# Tracing antibody mutations against the ribonuclease P protein component

The target was the ribonuclease P protein component from Candidatus Cloacimonadota.

Target sequence: MIRWITSHREYVEFSKCRRSVKSKHFKALLLPDAQAPAVGITISKKVANAVGRNLLKRRMKAWLRASAAFLPNQLKMNIIARTGAADLNWQQLSDELEGLVKCIKQQEL

Starting antibody Fv, numbered sequentially along each chain: VH: QVQLVQSGAELKKPGASVKLSCKASGYTFTDYNMSWVKQATGQGLEWIGEINPLSGYTYYNEKFKGRATLTADKSTSTAYMELRSLRSEDSAVYFCARSDLFTDFDIWGTGTTVTVSS VL: DIQMTQSPSSLSASVGDRVTITCKASDHIGYNLAWYQQKPGQAPRLLISGVSTLDTGVPSRFSGSGTGKDYTLTISSLQPEDFATYYCQQDTRYPWTFGGGTKVEIK

Computed backbone of the complex, before any changes:
């Protein structure tokens, strides 16, 4: 079960982050967490209009829920979208998010 | 136009301190982190640390922690690096460079030469 | 710390040659790799971010590739203005680290 990061205070914690992993259109900021996978999503106004940002967020959440068992242990992450992310089709989005998680799991600690 | 203007060359003796400045213009200063990078003559690049000008939070390369201090003045859009207890090994060009969440160091200052000689 | 190992440390090539510079990371860095060009007496210039994305104004003869720990910068047809030193840099984990550089000299 994914814990969704929703509070402003918890998002601000990522300003102290020392570790991140990128794909072409996303960046995951990583912090230690002792609980079930916790995930936040950040999509700035530069990425898309409100409709586009809501659609992208829904698609990212759908992938994350479907992939919950694959997500890294003992970490929380804030996945930040960049310009171009809202234009990805489902397969491209899925491939990028999978690539982020694979890289995170391959790194030492 | 976006630019980073650095302070002039410094000549120092061992044991002294130096404080370098980096004035930003052409963009919103608090939207980007500011890093400092050392380059000794004929050598590669070494990251010293960075500051988030909005929050004031800093990260230091452990090699420089305890001797380097990064600060930022939002009112003047100026970042500073102070390096204490100077040694001859600190003779180098020091660059400031901005970054954001996705952009690597896309704008660099022109560098400040620091010479430490006995 | 993540070490970035570049090779070769220097090379000489003729105008029009294909030049390849490699960079190896001591841990998996995924897309967290950038390439910089530095000419004598100048600040570094960002060439490539995210392994393969050219920065604005960078000529298309520059390309980047790689995955995992092993990365390559390629100049497809070397030009006189490409005389410079090239650096890779990782930004997956602090401290941010650069490769030792590759000096490219034009014959």
């Amino acid at each position: 079960m994914i814990r969704w990061i929703t509070s402003h205070r918890e998002y601000v914690e990522f300003s102290k982050c020392r570790r991140s992993v990128k794909s072409k259109h996303f960046k995951a900021l990583l912090l230690p967490d002792a609980q079930a996978p916790a995930v936040g999503i950040t999509i700035s106004k530069k990425v898309a209009n409100a409709v586009g940002r809501n659609l992208l967020k829904r698609r990212m959440k759908a992938w994350l829920r479907a992939s919950a068992a694959f997500l890294p242990n003992q970490l929380k992450m804030n996945i930040i979208a960049r310009t171009g992310a809202a234009d990805l089709n489902w397969q491209q989005l899925s491939d990028e998010l999978e690539g982020l998680v694979k890289c995170i799991k391959q790194q030492e600690l | 136009q976006v630019q980073l203007v650095q302070s002039g060359a410094e000549l120092k003796k061992p044991g002294a301190s130096v404080k370098l400045s980096c004035k930003a213009s052409g963009y919103t200063f608090t939207d980007y982190n500011m890093s400092w990078v050392k380059q000794a003559t004929g050598q590669g690049l070494e990251w010293i640390g960075e500051i988030n000008p909005l929050s004031g939070y800093t990260y230091y390369n452990e090699k420089f922690k305890g001797r380097a201090t990064l600060t930022a003045d939002k009112s003047t859009s100026t970042a500073y690096m102070e390096l204490r207890s100077l040694r001859s090994e600190d003779s180098a060009v020091y660059f400031c460079a901005r970054s954001d969440l996705f952009t690597d160091f896309d704008i660099w200052g022109t560098g400040t030469t620091v010479t430490v000689s006995s | 710390d993540i070490q970035m190992t570049q090779s070769p440390s220097s090379l000489s090539a003729s105008v029009g040659d294909r030049v390849t510079i490699t960079c190896k990371a001591s841990d998996h860095i995924g897309y967290n790799l950038a390439w910089y060009q530095q000419k004598p007496g100048q600040a570094p210039r960002l060439l490539i971010s995210g392994v393969s994305t050219l920065d604005t104004g960078v000529p298309s003869r520059f390309s980047g590739s790689g995955t995992g720990k092993d990365y390559t910068l390629t100049i497809s047809s070397l030009q006189p203005e490409d005389f410079a030193t090239y650096y890779c840099q990782q930004d997956t984990r602090y401290p941010w680290t650069f490769g030792g550089g590759t000096k490219v000299e034009i014959k």

Every structure and binding outcome described here came from computational prediction, and none was measured.

## Heavy Leu101Glu

When heavy Leu101Glu was introduced, the predicted verdict for binding was little or no change. In CDR-H3, the leucine had rested against target Ile80 while its backbone hydrogen-bonded to target Lys27. Glutamate lost the packing but kept the bond, which needs no particular side chain. This suggested that the leucine's hydrophobic contact contributed little. The starting design remained the best design so far.

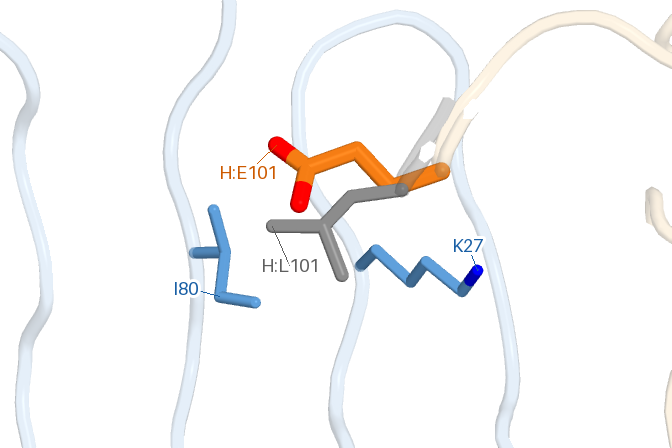
Heavy Leu101Glu beside target Lys27 and Ile80, with the old side chain gray, the new one orange and target residues blue. These views use one predicted model apiece and draw its polar contacts as dashes; the discussion ignores those that don't recur across predictions.

## Heavy Leu101Tyr/light Asn32Asp/light Arg93Pro

Within the binding region, heavy Leu101Tyr/light Asn32Asp/light Arg93Pro was predicted to strongly disfavor binding. The tyrosine reached target Thr42 and Ser44 as well as Ile80. The aspartate traded hydrogen bonds to the target backbone for a salt bridge with target Lys22, and the proline had no lasting contact.

The antibody also shifted, bringing CDR-H2 against target His8 and Val12 and breaking the salt bridge between heavy Asp104 and target Lys22. The new contacts apparently did not repay those lost, and the mutant was dropped.

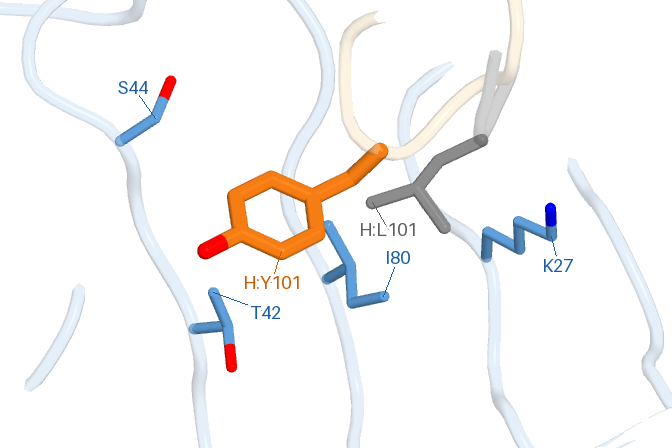
Heavy Leu101Tyr with target Lys27, Thr42, Ser44 and Ile80.

## Heavy Phe102Leu/light His28Arg/light Gly30Asn

With heavy Phe102Leu/light His28Arg/light Gly30Asn, predicted binding went down sharply. The CDR-H3 phenylalanine had nestled among target Phe26, Lys27, Ile80, Ala81 and Arg82. In CDR-L1, the histidine had leaned on target Gln106, and the glycine had grazed target Cys103. The mutant could not be placed reliably and was set aside. Leucine may have covered the phenylalanine's patch poorly, but the mutations could not be judged separately.

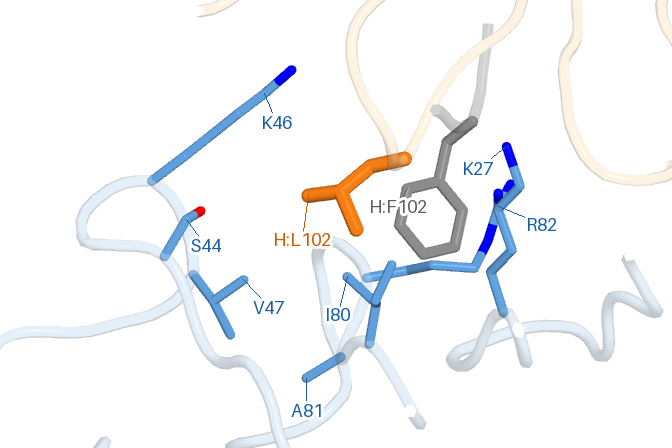
Heavy Phe102Leu among target residues including Lys27, Ile80, Ala81 and Arg82.

## Heavy Tyr57Glu/light Gly30Asp/light Asp91Ala

Given heavy Tyr57Glu/light Gly30Asp/light Asp91Ala, binding was expected to be greatly diminished. The mutations removed a CDR-H2 ring that had lain against target Lys16, replaced a flexible glycine, and eliminated a CDR-L3 salt bridge to target Lys22. No trustworthy complex emerged, so adding acids elsewhere near this basic surface seemed no substitute. None of the mutations was kept.

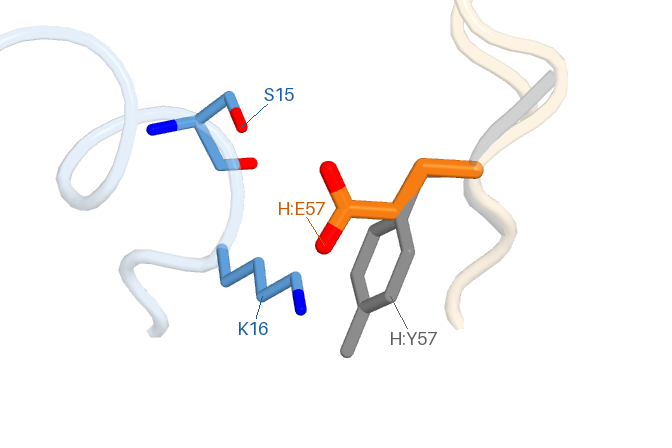
Heavy Tyr57Glu overlaid on the earlier pose, near target Ser15 and Lys16.

## Heavy Tyr59Arg/heavy Phe102Arg/light Gly30Ile

Once heavy Tyr59Arg/heavy Phe102Arg/light Gly30Ile was introduced, the computed verdict was severe impairment. Heavy Tyr59, in CDR-H2, had hydrogen-bonded to the backbone of target Ser15 and Lys16 and packed against target Lys16 and Arg18. Both lost rings had thus sat beside basic residues, which might repel arginines. With the mutant's position unresolved, that remained an inference, and it was discarded.

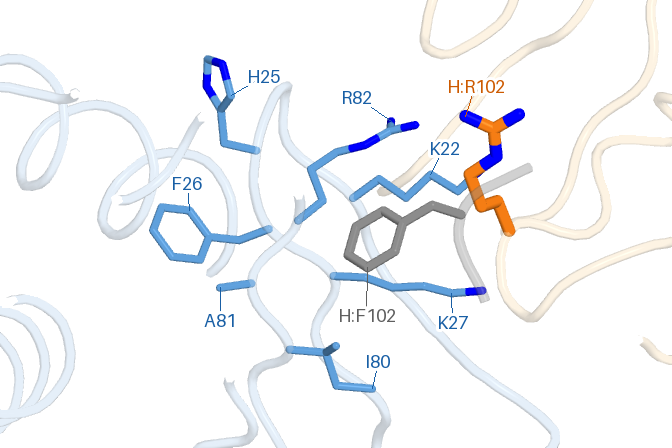
Heavy Phe102Arg overlaid on the earlier pose, near target Lys22, Phe26, Lys27, Ile80 and Arg82.

## Light Asp91Gln

Light Asp91Gln, within CDR-L3, was predicted to heavily disfavor binding. The aspartate had paired its negative charge with target Lys22. Glutamine can form hydrogen bonds but is longer and neutral, and this mutation alone left the antibody without a convincing position on the target. The salt bridge therefore looked like an anchor, and the aspartate stayed.

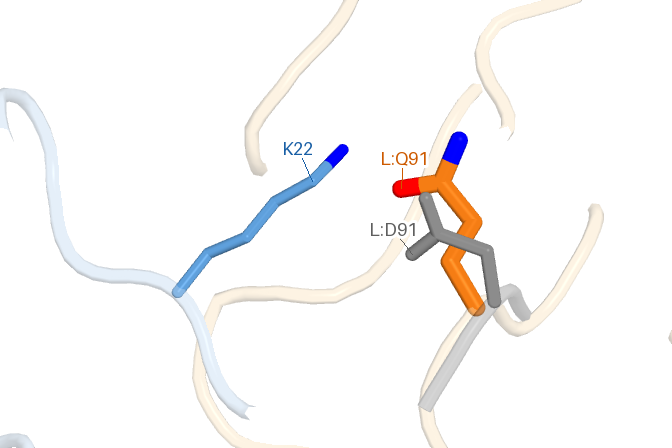
Light Asp91Gln overlaid on the earlier pose, beside target Lys22.

## Heavy Tyr57Phe/heavy Phe102Ser/light Asp91Phe

For heavy Tyr57Phe/heavy Phe102Ser/light Asp91Phe, modelled binding fell steeply. The first mutation removed only a hydroxyl, but serine took away the large CDR-H3 ring, and phenylalanine replaced an acid serving target Lys22. Either of the latter losses might explain why no dependable arrangement was found. The starting design stood.

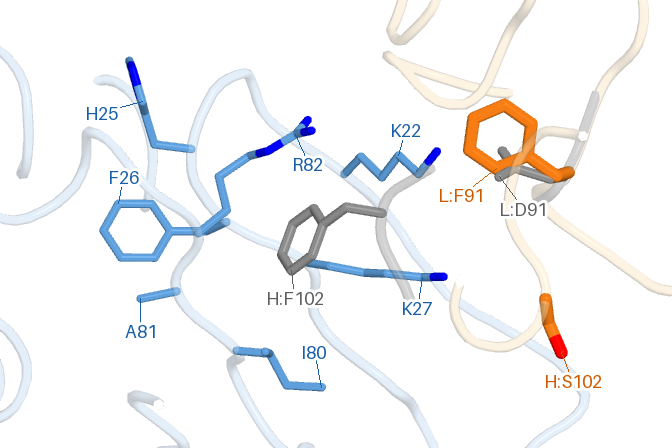
Heavy Phe102Ser/light Asp91Phe overlaid on the earlier pose, with target Lys22, Phe26, Lys27, Ile80 and Arg82.

## Heavy Leu101Arg/light Asp91Thr/light Thr92Pro

Given heavy Leu101Arg/light Asp91Thr/light Thr92Pro, much weaker binding was expected. Light Thr92 had paired backbone to backbone with target Ser20 and hydrogen-bonded to target Gln107. Proline lacks both a hydroxyl and a backbone amide hydrogen, so it may have compounded the loss of the neighboring salt bridge. The new contacts could not be established, and the mutant was dropped.

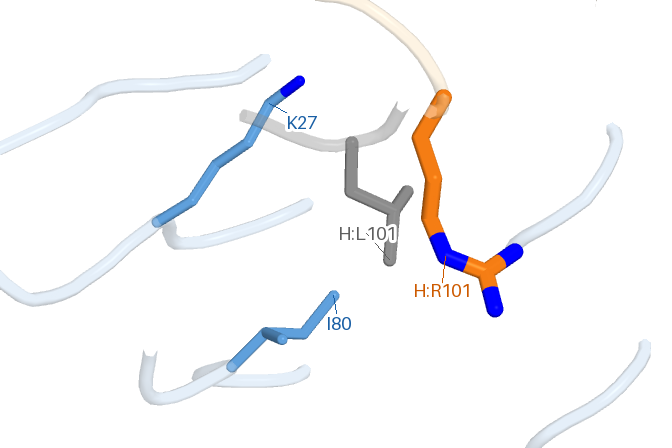
Heavy Leu101Arg overlaid on the earlier pose, near target Lys27 and Ile80.

## Heavy Phe102Leu/light Asp27Arg/light Thr92Ser

When heavy Phe102Leu/light Asp27Arg/light Thr92Ser was introduced, the prediction was a large impairment. Light Asp27 had lain against target Gln107 and Glu108, hydrogen-bonding to the latter's backbone despite their like charges. Arginine might seem a better partner for a glutamate, but it arrived with smaller side chains in CDR-H3 and CDR-L3. No reliable structure was available to separate these effects, and nothing was carried forward.

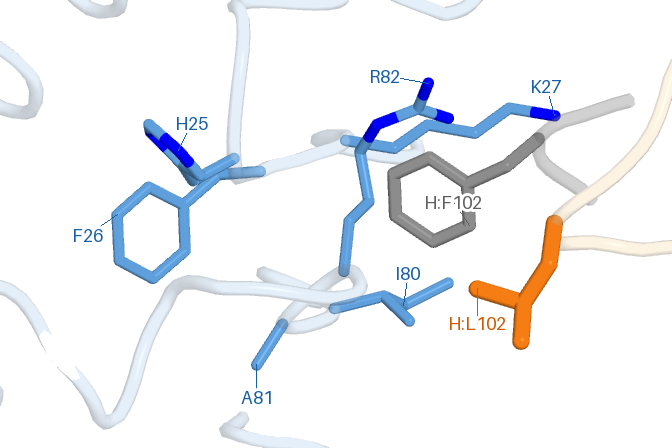
Heavy Phe102Leu with target His25, Phe26, Lys27, Ile80, Ala81 and Arg82.

## Heavy Leu101Pro/light Tyr31Phe/light Asn32Phe

Within the binding loops, heavy Leu101Pro/light Tyr31Phe/light Asn32Phe was computed to greatly disfavor binding. Light Tyr31 had covered target Lys22, Ser23 and Lys24, while light Asn32 had hydrogen-bonded to the backbone of target Ser20 and Lys22. A ring in place of the asparagine may have crowded that strand, or proline may have distorted CDR-H3. The mutant's placement was too uncertain to tell, and it was set aside.

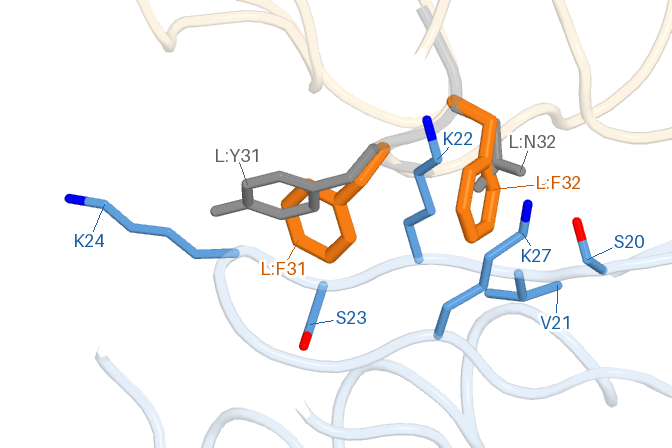
Light Tyr31Phe/Asn32Phe overlaid on the earlier pose, along target Ser20 to Lys24.

## Light Asp27Gln/Asn32Val/Arg93Ile

With light Asp27Gln/Asn32Val/Arg93Ile, predicted binding dropped a long way. Glutamine and isoleucine removed like charges near target Glu108 and Arg19, respectively, yet no credible complex formed. Valine branches close to the backbone and may have fitted poorly against the target strand, although its effect was not isolated. The best design so far was unchanged.

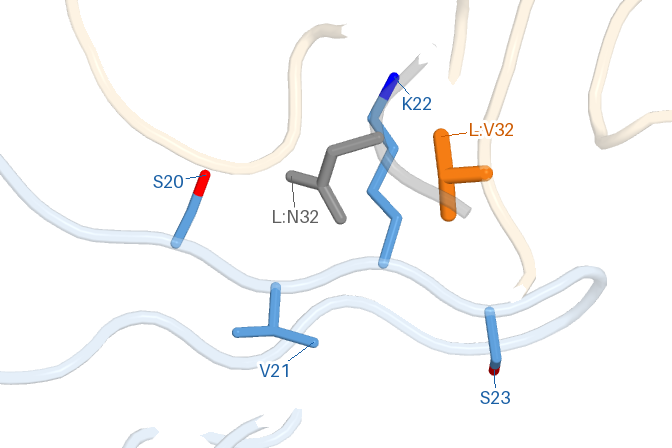
Light Asn32Val with target Ser20, Val21, Lys22 and Ser23.

## Light Asn32Ser

Given light Asn32Ser, binding was expected to improve. The asparagine had hydrogen-bonded to and packed against the target strand from Ser20 to Lys22, whereas serine only brushed it. Heavy Phe102 also lost its backbone hydrogen bond to target Lys22. These contacts did not explain the gain, though a small polar residue may have sat beside the strand with less strain. This mutant became the best design so far.

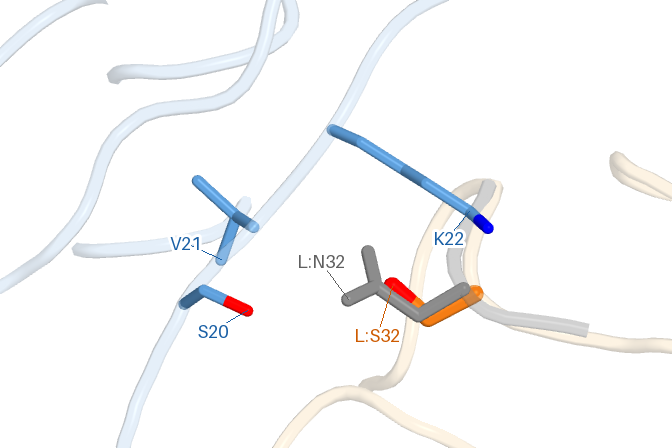
Light Asn32Ser with target Ser20, Val21 and Lys22.

## Heavy Phe102Leu/light His28Tyr/light Tyr94Lys

When heavy Phe102Leu/light His28Tyr/light Tyr94Lys was added to that design, the predicted verdict was impairment. Leucine still met target Lys27 and Arg82 but no longer packed against target Phe26 or Ile80, and heavy Tyr59 and Leu101 lost some packing too. The new tyrosine preserved the histidine's contacts, while lysine kept the backbone pairing with target Arg18 and added hydrogen bonds to target Cys17 and Arg18. Lost hydrophobic contact seemed the likeliest cause, and the mutant was dropped.

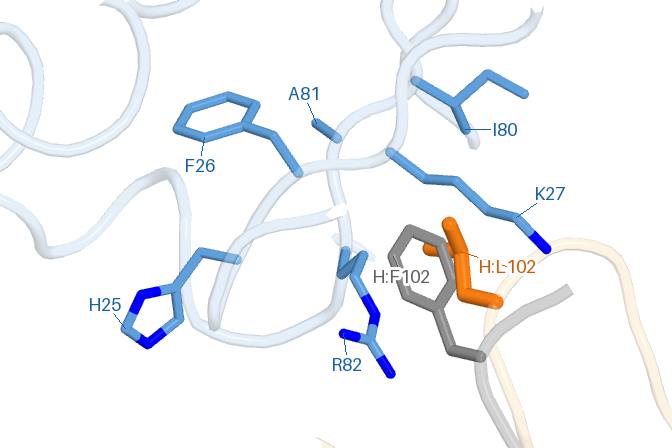
Heavy Phe102Leu beside target residues including Phe26, Lys27, Ile80 and Arg82.

## Light Asp27Phe/Asp91Phe/Arg93Leu

At the interface, light Asp27Phe/Asp91Phe/Arg93Leu was predicted to strongly disfavor binding. Light Phe27 touched target Gln107 but lost the aspartate's hydrogen bond to target Glu108. Light Phe91 gave up the salt bridge and merely skimmed target Ser20. Light Leu93 settled against target Arg19, which the arginine in the best design so far had hardly reached. The missing salt bridge probably mattered most, judging from light Asp91Gln, and the mutant was not kept.

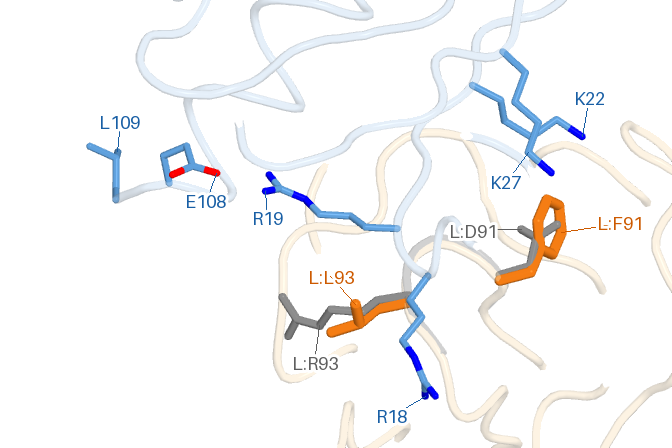
Light Asp91Phe/Arg93Leu with target Arg18, Arg19, Lys22, Lys27, Glu108 and Leu109.

## Heavy Tyr57Phe/light Tyr31Trp/light Asp91Asn

For heavy Tyr57Phe/light Tyr31Trp/light Asp91Asn, computed binding went down greatly. Asparagine has nearly the shape of aspartate but lacks its charge, so the result again fitted a need for an acid opposite target Lys22. The bulkier tryptophan beside target Lys22 and Ser23 may also have contributed. The mutant could not be positioned with any certainty and was discarded.

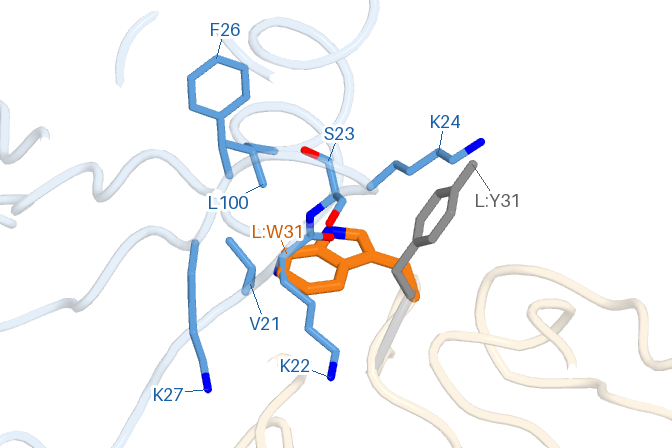
Light Tyr31Trp overlaid on the earlier pose, near target Val21 to Lys24.

## Light Tyr31Leu

Given light Tyr31Leu, binding was expected to be essentially unaltered. Leucine lay against target Lys22 and Ser23 just as tyrosine had. This CDR-L1 position apparently needed neither the aromatic ring nor its hydroxyl, and a moderate nonpolar side chain sufficed. The best design so far kept its tyrosine.

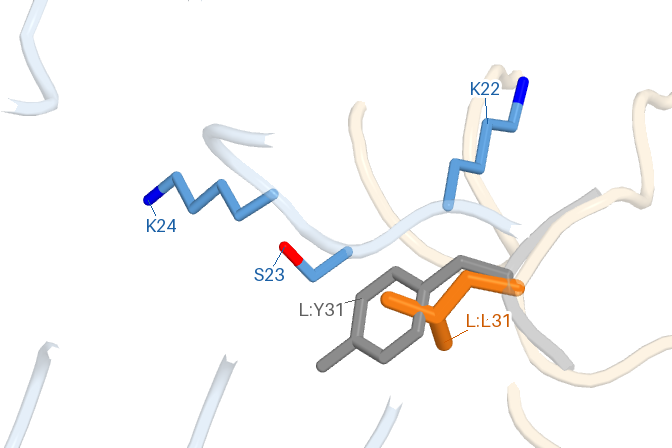
Light Tyr31Leu with target Lys22, Ser23 and Lys24.

## Heavy Phe102Arg

When heavy Phe102Arg was introduced alone, the modelled verdict was severe impairment. Arginine abandoned the packing against target Phe26, Lys27, Ile80 and Arg82 and reached target Cys17 instead, although its backbone hydrogen-bonded to target Lys27. Heavy Tyr59 and Leu101 also lost packing against target Arg18 and Lys27, respectively. A positive charge seemed ill suited to a hydrophobic patch bordered by basic residues, and the phenylalanine stayed.

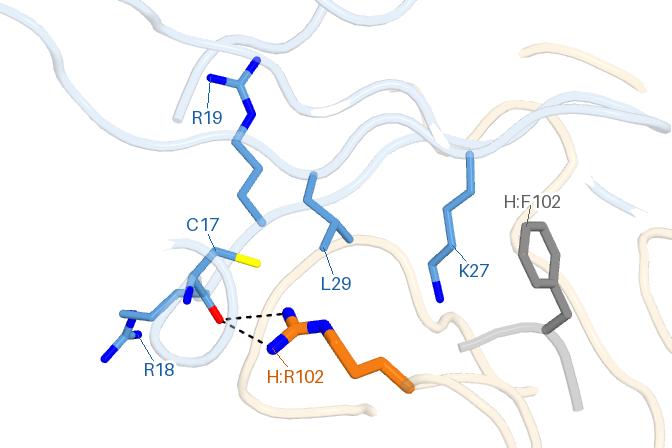
Heavy Phe102Arg, with the old binder overlaid on the new pose, near target Cys17, Arg18, Arg19, Lys27 and Leu29.

## Light Tyr31Leu/Ser52Asp/Arg93Leu

Within the binding loops, light Tyr31Leu/Ser52Asp/Arg93Leu was predicted to favor binding. Light Leu31 preserved the contacts with target Lys22 and Ser23, and light position 52, in CDR-L2, had no persistent contact before or after. Light Leu93 replaced the arginine's glancing contacts with packing against target Arg19 and Leu109. That terminal target leucine also gained packing from light Ile2 and a hydrogen bond to its backbone from light Asp27.

Trading a positive charge near target Arg19 for a small hydrophobic cluster was a plausible explanation. However, light Arg93Leu was never tested alone, and light Asp52 might have attracted the basic target from a distance. All three mutations were carried forward.

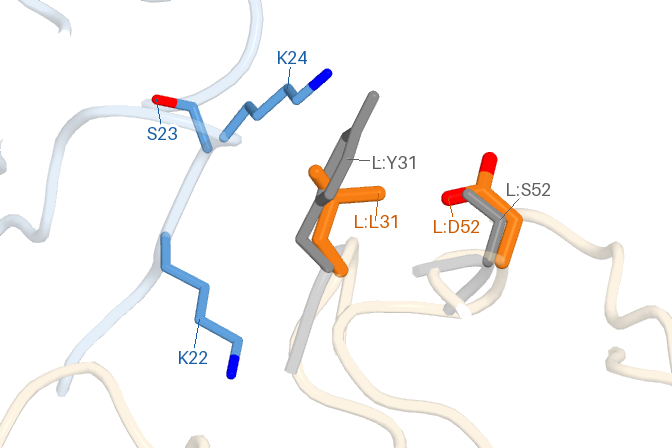
Light Tyr31Leu/Ser52Asp with target Lys22, Ser23 and Lys24.

## Light Tyr31Leu/Asn32Ser/Ser52Asp/Arg93Leu together

The best design overall combined light Tyr31Leu/Asn32Ser/Ser52Asp/Arg93Leu with an unchanged heavy chain. It was predicted to bind far better than the starting antibody, and its interface was modelled with confidence.

Final sequence: VH: QVQLVQSGAELKKPGASVKLSCKASGYTFTDYNMSWVKQATGQGLEWIGEINPLSGYTYYNEKFKGRATLTADKSTSTAYMELRSLRSEDSAVYFCARSDLFTDFDIWGTGTTVTVSS VL: DIQMTQSPSSLSASVGDRVTITCKASDHIGLSLAWYQQKPGQAPRLLISGVDTLDTGVPSRFSGSGTGKDYTLTISSLQPEDFATYYCQQDTLYPWTFGGGTKVEIK

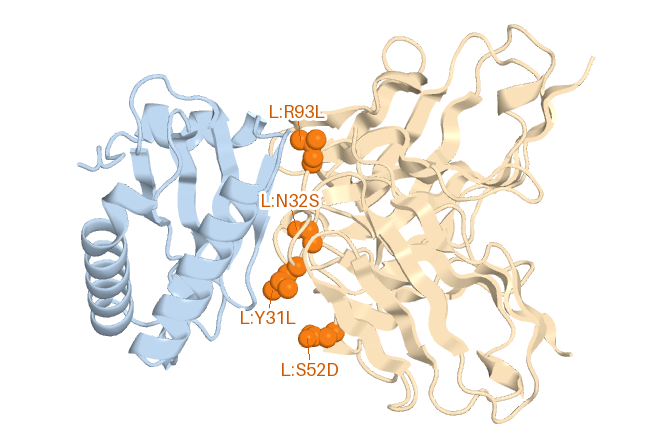
The whole final complex, with the target pale blue, the binder pale orange and side chains that differ from the start as orange spheres.

## What this target wants from a binder

The predictions most clearly favored an aspartate at light position 91, sharing target Lys22 with heavy Asp104, and a phenylalanine at heavy position 102, covering the patch around target Phe26 and Ile80. Every mutant that replaced light Asp91 or heavy Phe102 fared worse, including a single mutation at each.

Around these anchors, light Thr92 and Tyr94 paired with the target backbone at Ser20 and Arg18, heavy Tyr57 and Tyr59 packed against target Lys16, and light Asp27 and His28 held the target's C-terminal end. These positions changed only in combinations, so their individual needs remained uncertain.

The predictions preferred a small serine to asparagine at light position 32. They also favored leucine at light position 93, facing target Arg19 and Leu109, at least alongside light Leu31 and Asp52. Light position 31 accepted tyrosine or leucine, and heavy position 101 accepted leucine or glutamate.

They argued against neutralizing light Asp91 and against shrinking heavy Phe102 or making it positive. More tentatively, they disfavored prolines in the contacting CDR3 loops and bulky or branched hydrophobic residues at light position 32.